Shaping a minibinder for a Gammaproteobacteria acyltransferase domain

The binder covers a varied surface: a hydrophobic helical face, polar and charged loops, and a nonpolar patch beside a strand with available backbone groups. That surface belongs to a phospholipid/glycerol acyltransferase domain-containing protein from Gammaproteobacteria.

Target sequence: MTPVHLRANRSAFAMWFGRSVLRVFGWHIEGEIPNHERILIIGAPHTSNWDFVYAMAAILAINIKLRWLGKHTIFMPGVRWFMEWLGGIPVNRGQPESIVDNVARLVAKDKGLVIGLAPEGTRKKVKTWKTGFLRIAEAIDCKIFLIGLDFPGKRIVLDQMFEPTGDHDADIAALQAFYGRYEGKYPDQF

The 64-residue binder, two helices and a long tail, starts as: SYIVIVFPVLLILVFLYYNSPGGDRKKVKKLMKKFMKYFDKLDKEEYEKDDDSSPFYNFFDDDI

Co-folded model of the target and the binder:
């Protein structure tokens, strides 16, 4: 059960819809959201847009107060409301405010707000993750909570906390090694 | 992006799943598998393009 201070105010219908999507496709959630004051959540591997479908279903199902960093191009008129309702924050390289400052401002206004992101941000293989999410975690002074997507087991695993060491290269290497335990839909792309 | 169209279809599939007891659930599961194959096809086709269709923000560009 999501800790009280990290809970959204999703309707019973929204939570039911999230649970039902997972059930219909045979997916389940393992583990629990930790009871920490502030967390940043990352999810990996990301090799398929099914990842987005199951992630959104899980966010609704556990009623977590989470905002995820999304490509601005998916926030088109007509669908913008829905993507924001799912928790999306549109991010554009041309924005006058940096992502770090924007996220820091949002969490300052809402102590229980969880920021979620995919460190890869793309379904294509990346050799080394970028450090942006580590800089965000530093700016908001929080621990990182690791979520794994496991396609063979059809599991969304609420796995464990990770404490950044301040050495970004070492942290990235440790996290990428950790995620080797999970297999995405197209494993050759992780 | 095709990802937005998925959610209305999901709502319909969930509704049919719960309101189709017995043999009708079998038909709904077949329809679900057909949808999954179609979505897989779209997912793979866009995957092979230069532009990635992922809804998540791409940190690869180093602009943060």
């Amino acid at each position: 059960m999501t800790p009280v201070h990290l809970r959204a105010n999703r309707s019973a219908f929204a939570m039911w819809f999230g649970r039902s999507v997972l059930r219909v496709f045979g997916w389940h959630i393992e583990g629990e959201i930790p009871n920490h004051e502030r967390i940043l959540i990352i999810g990996a591997p990301h090799t398929s847009n099914w990842d987005f479908v199951y992630a959104m279903a899980a966010i609704l199902a556990i009623n977590i107060k989470l905002r995820w960093l999304g490509k601005h191009t998916i926030f088109m008129p007509g669908v913008r409301w829905f993507m924001e309702w799912l928790g999306g924050i549109p991010v554009n390289r041309g924005q006058p405010e940096s992502i770090v400052d924007n996220v820091a401002r949002l969490v300052a206004k809402d102590k229980g707000l969880v920021i979620g992101l995919a460190p890869e941000g793309t379904r294509k293989k990346v050799k080394t993750w970028k450090t942006g999410f580590l800089r965000i975690a530093e700016a908001i002074d929080c621990k990182i909570f690791l979520i794994g997507l496991d396609f063979p087991g059809k599991r969304i695993v609420l796995d464990q906390m990770f404490e950044p060491t301040g050495d970004h290269d070492a942290d990235i290497a440790a996290l990428q090694a950790f995620y080797g335990r999970y297999e995405g839909k197209y494993p050759d792309q992780f | 992006s095709y990802i937005v169209i998925v959610f209305p279809v999901l709502l319909i599939l969930v509704f049919l799943y719960y309101n189709s007891p017995g043999g009708d659930r079998k038909k709904v599961k077949k329809l679900m598998k057909k949808f999954m194959k179609y979505f897989d096809k779209l997912d793979k086709e866009e995957y092979e393009k230069d532009d990635d269709s992922s809804p998540f923000y791409n940190f690869f560009d180093d602009d943060i």

All structures and binding changes here are computed predictions, not measurements. Each step mutates the reference, the best design so far. Mutated residues are always the binder's, and the partners they contact are the target's.

Q: What are Phe7 to Val, Val14 to Phe and Tyr57 to Leu predicted to do to binding?

A: They impair predicted binding. Val7 keeps Phe52 but loses Met56 and Phe82, Phe14 shifts to Phe17 and Val24, and binder Leu10 loses its packing. Leu57 retains the old contacts, so the trouble probably lies in the binder's first helix.

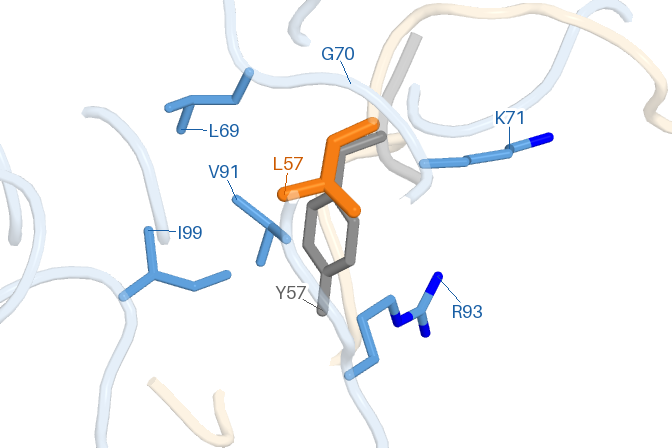
Tyr57 to Leu, old side chain gray and new orange, with target Leu69, Val91 and Ile99 in blue. Only one of the repeated predictions is pictured each time, with dashes for its possible hydrogen bonds; the text goes by what most predictions agree on, which may be fewer bonds.

Q: Do Leu10 to Phe, Leu11 to Ile and Val14 to Glu leave predicted affinity intact?

A: No, predicted affinity drops sharply, and the binder cannot be placed reliably. The original residues cover target Trp16, Phe17, Val21 and Phe25, a greasy surface that may tolerate a charge poorly.

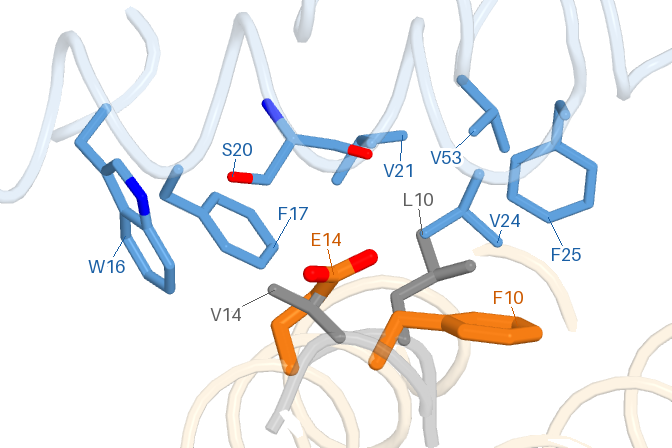
Val14 to Glu and Leu10 to Phe near target Trp16, Phe17, Val21 and Phe25.

Q: Is the modelled interaction likely to be reinforced by Phe7 to Ile, Val14 to Gln and Pro55 to Tyr?

A: No, it is predicted to be severely undermined, with no trustworthy structure. Losing a ring beside Phe52, adding polarity beside Val21 or crowding Ile74 could each contribute.

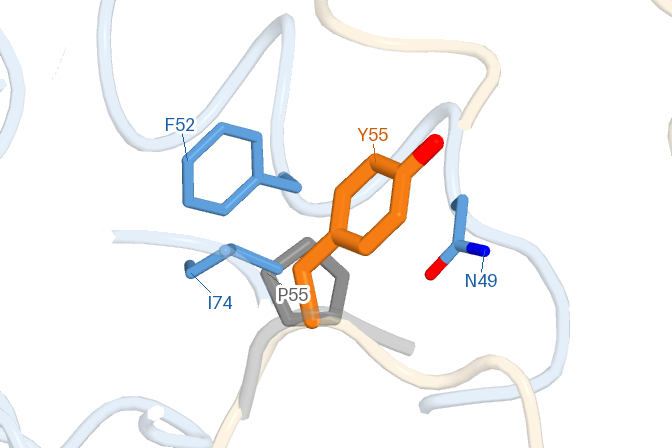
Pro55 to Tyr beside target Asn49, Phe52 and Ile74.

Q: Is the variant with Asp40 to Ser, Pro55 to Leu and Ile64 to Arg expected to bind worse than the reference?

A: Yes, it is predicted to be worse. Ser40 still hydrogen-bonds to Trp50 but loses the Lys185 salt bridge, and Arg64 leaves Ile99, Val100 and Ile136. Leu55 keeps proline's contacts, making those losses the likelier causes.

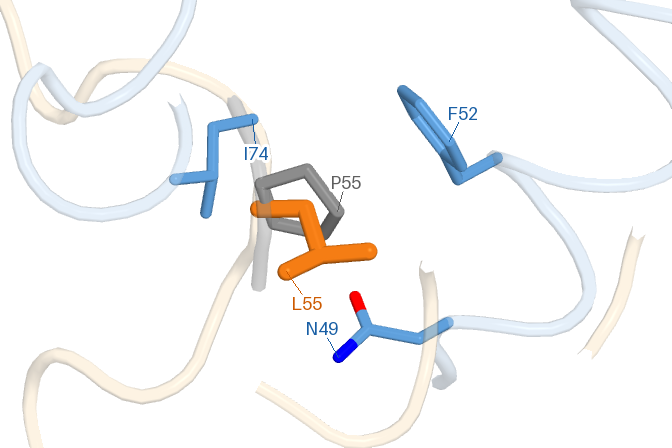
Pro55 to Leu beside target Asn49, Phe52 and Ile74.

Q: Explain what Tyr18 to His, Asp40 to Trp and Lys44 to Glu do to predicted binding.

A: They greatly impair it, leaving the new contacts uncertain. In the reference, Tyr18 hydrogen-bonds to Ser20, Asp40 pairs with Lys185, and Lys44 rests against Tyr186. Tryptophan cannot form that salt bridge, which may be part of the cost.

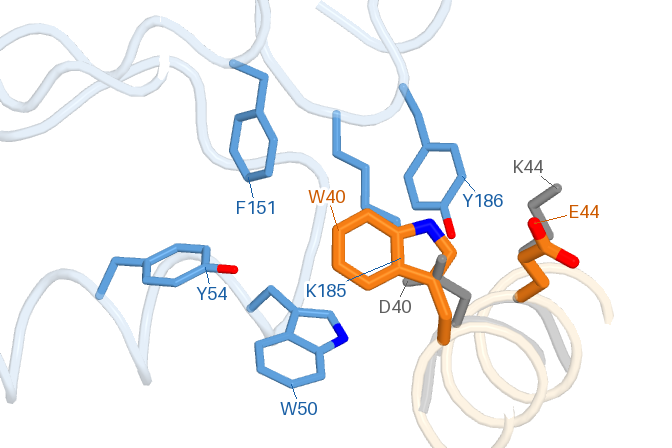
Asp40 to Trp and Lys44 to Glu near target Trp50, Lys185 and Tyr186.

Q: Does predicted affinity survive Phe7 to Val, Asp40 to Trp and Ser54 to Leu?

A: No, it falls steeply, and no dependable complex emerges. Leucine lacks the hydroxyl that bonds Ser54 to target His46, but both other mutations appear in earlier setbacks, so blame is uncertain.

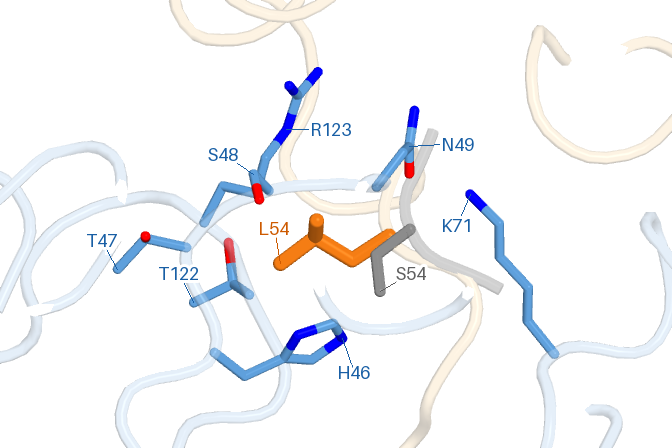
Ser54 to Leu near target His46, Asn49 and Lys71.

Q: Are Tyr2 to Trp, Lys49 to Arg and Phe59 to Ala likely to reinforce the modelled interaction?

A: No, it is likely left about as is, and the reference stays. Trp2 trades a hydrogen bond for packing against Asn49, Trp50 and Val53. Arg49 loses Lys124, and Ala59 keeps only Leu117. Gains may offset losses.

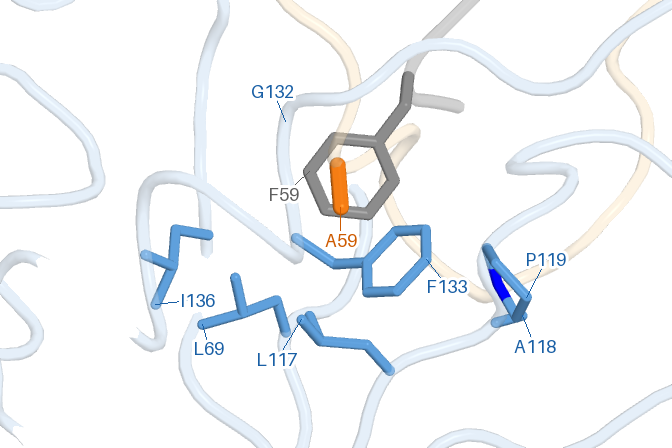
Phe59 to Ala near target Leu117, Gly132 and Ile136.

Q: With Leu11 to Tyr, Met36 to Gly and Asp52 to Ser, is predicted binding worse than the reference's?

A: Yes, it is worse. Tyr11 adds Phe13, but Gly36 has no side chain to cover Phe25 and Trp50, and may loosen its helix. Ser52 loses the Thr122 hydrogen bond and Arg123 salt bridge.

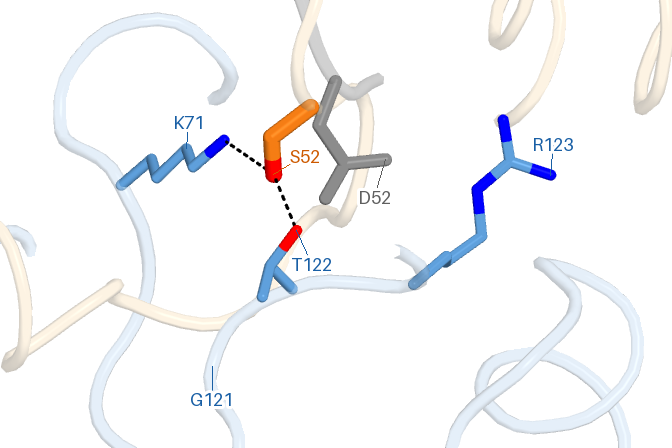
Asp52 to Ser near target Lys71, Thr122 and Arg123.

Q: What do Met32 to Arg, Tyr47 to Trp and Pro55 to Thr do to computed binding?

A: They leave it essentially unchanged, so the starting design remains the reference. Preserved packing may explain why: Arg32 still meets Val24 and Phe25, Trp47 meets Arg123, Lys124 and Gln189, and Thr55 meets Phe52 and Ile74.

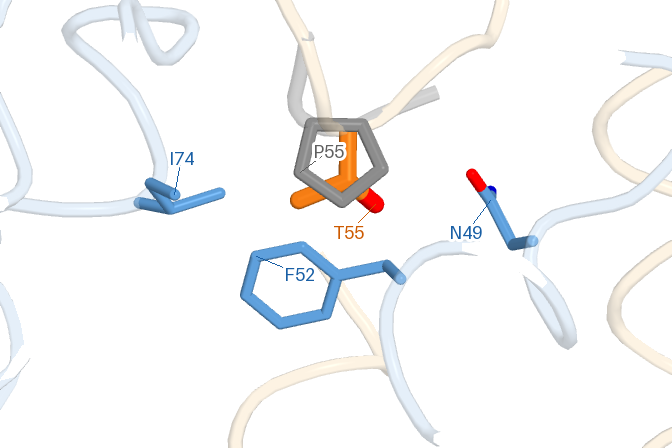
Pro55 to Thr beside target Asn49, Phe52 and Ile74.

Q: Do Tyr18 to Leu, Asp51 to Pro and Phe59 to Leu leave predicted affinity where it is?

A: No, predicted affinity increases, and this variant becomes the reference. Leu18 trades the Ser20 hydrogen bond for contact with Val24. Pro51 makes backbone hydrogen bonds to Thr122 and Arg123, perhaps by stiffening the tail. Leu59 gains Ile99 while losing Lys130 and Ile136. No mutation can be credited alone.

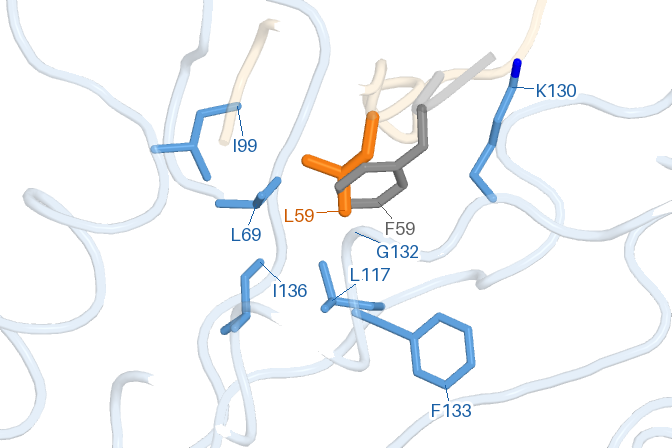
Phe59 to Leu near target Ile99, Leu117 and Gly132.

Q: Are Phe39 to Tyr, Ser53 to Tyr and Phe60 to Tyr expected to reinforce the interaction?

A: No, they are expected to undermine it. Tyr39 keeps Trp50 but loses Asn49 and Val53, while positions 53 and 60 keep their partners, though Tyr53 loses a side-chain hydrogen bond to Arg123. Either loss could matter.

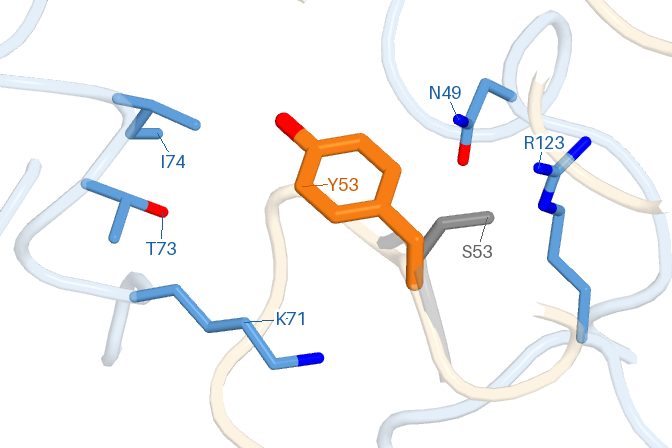
Ser53 to Tyr near target Asn49, Lys71 and Arg123.

Q: Is the variant with Val4 to Pro, Met36 to Leu and Glu46 to Arg predicted to bind worse than the reference?

A: No, it is predicted to be better and becomes the reference. Pro4 keeps Ile74 and Met76 but loses Val79, Leu36 retains Phe25 and Trp50, and Arg46 only grazes Asn49. These contacts do not explain the gain.

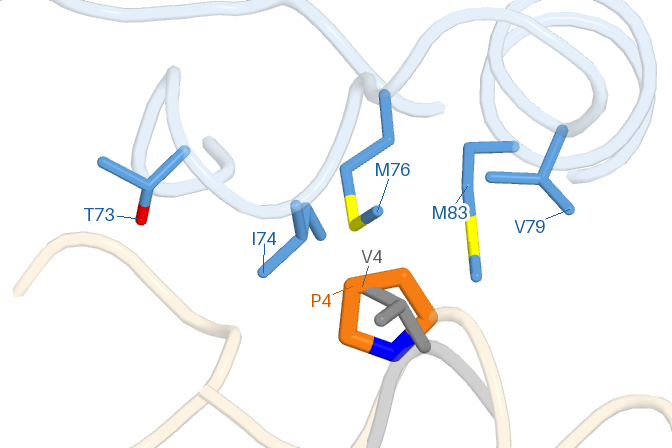
Val4 to Pro near target Ile74, Met76 and Val79.

Q: Explain what Tyr57 to Ile, Asp62 to Tyr and Ile64 to Phe do to predicted binding.

A: They enhance it, and all are carried forward. Ile57 preserves the backbone bond to Leu69. Tyr62 exchanges an Arg93 salt bridge for contact with Pro96 and Ile99 and a backbone bond to Gly132. Phe64 also adds Pro96 and Ile99. Fuller coverage of this nonpolar patch plausibly helps.

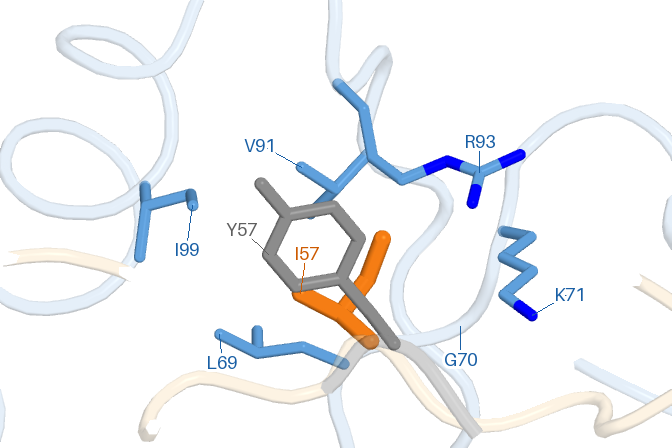
Tyr57 to Ile near target Leu69, Val91 and Arg93.

Q: Do Tyr47 to Met, Ile57 to Val and Tyr62 to Asp leave predicted affinity intact?

A: Yes, it is roughly intact, and the reference stays. Met47 retains Thr122 and Arg123, Val57 matches isoleucine's contacts, and Asp62 regains Arg93. This suggests that Tyr62 is not essential to the previous gain.

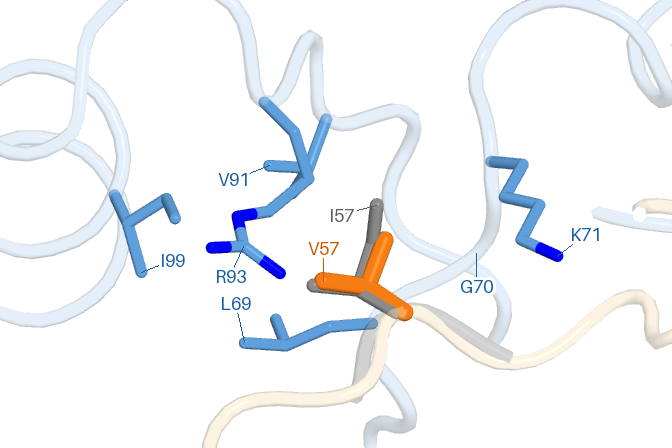
Ile57 to Val near target Leu69, Val91 and Arg93.

Q: Is the modelled interaction likely to be reinforced by Phe39 to Tyr, Ser54 to Glu and Phe60 to Leu?

A: No, it is predicted to be badly undermined, and the binder shifts. Tyr39 keeps its packing, but Glu54 abandons His46 for Lys71 and Arg93, and Leu60 leaves the pocket lined by Ile42, Trp129 and Phe133. Disruption of the tail seems the likelier cause.

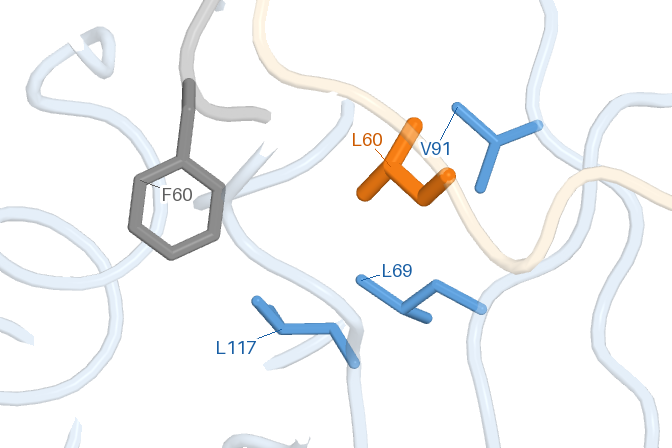
Phe60 to Leu, with the old binder overlaid on the new pose, near target Leu69, Val91 and Leu117.

The best design combines steps 10, 12 and 13 and is predicted to bind far better than the start: SYIPIVFPVLLILVFLYLNSPGGDRKKVKKLMKKFLKYFDKLDKERYEKDPDSSPFINLFDYDF

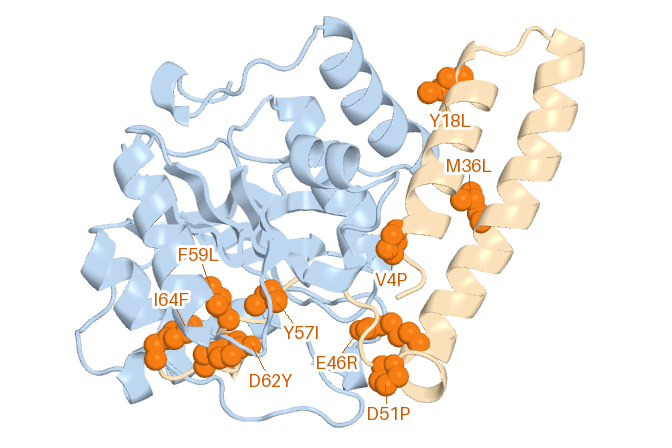
The final complex, target pale blue and binder pale orange, with side chains changed from the start as orange spheres.

The predictions favor a hydrophobic first helix, with binder Phe7 against target Phe52, Met56 and Phe82, and nonpolar residues at binder positions 10, 11, 14 and 18. In the second helix they favor Leu36 against Phe25, Phe39 against Trp50, Asp40 paired with Lys185, and Asp43 bonded to Ser48 and Tyr186. In the tail they favor acidic Asp52 near target Lys71, small polar Ser54 at His46, an aliphatic residue at 57 along Leu69, and phenylalanines at 56, 60 and 64 in nonpolar sites. Binder positions 47, 59 and 62 appear more forgiving.

Because mutations come in groups, the cautions are inferences: avoid shrinking binder position 7, making 14 polar, stripping the side chain from 36, adding a hydroxyl at 39, removing the acids at 40 and 52, enlarging 54 or charging 64.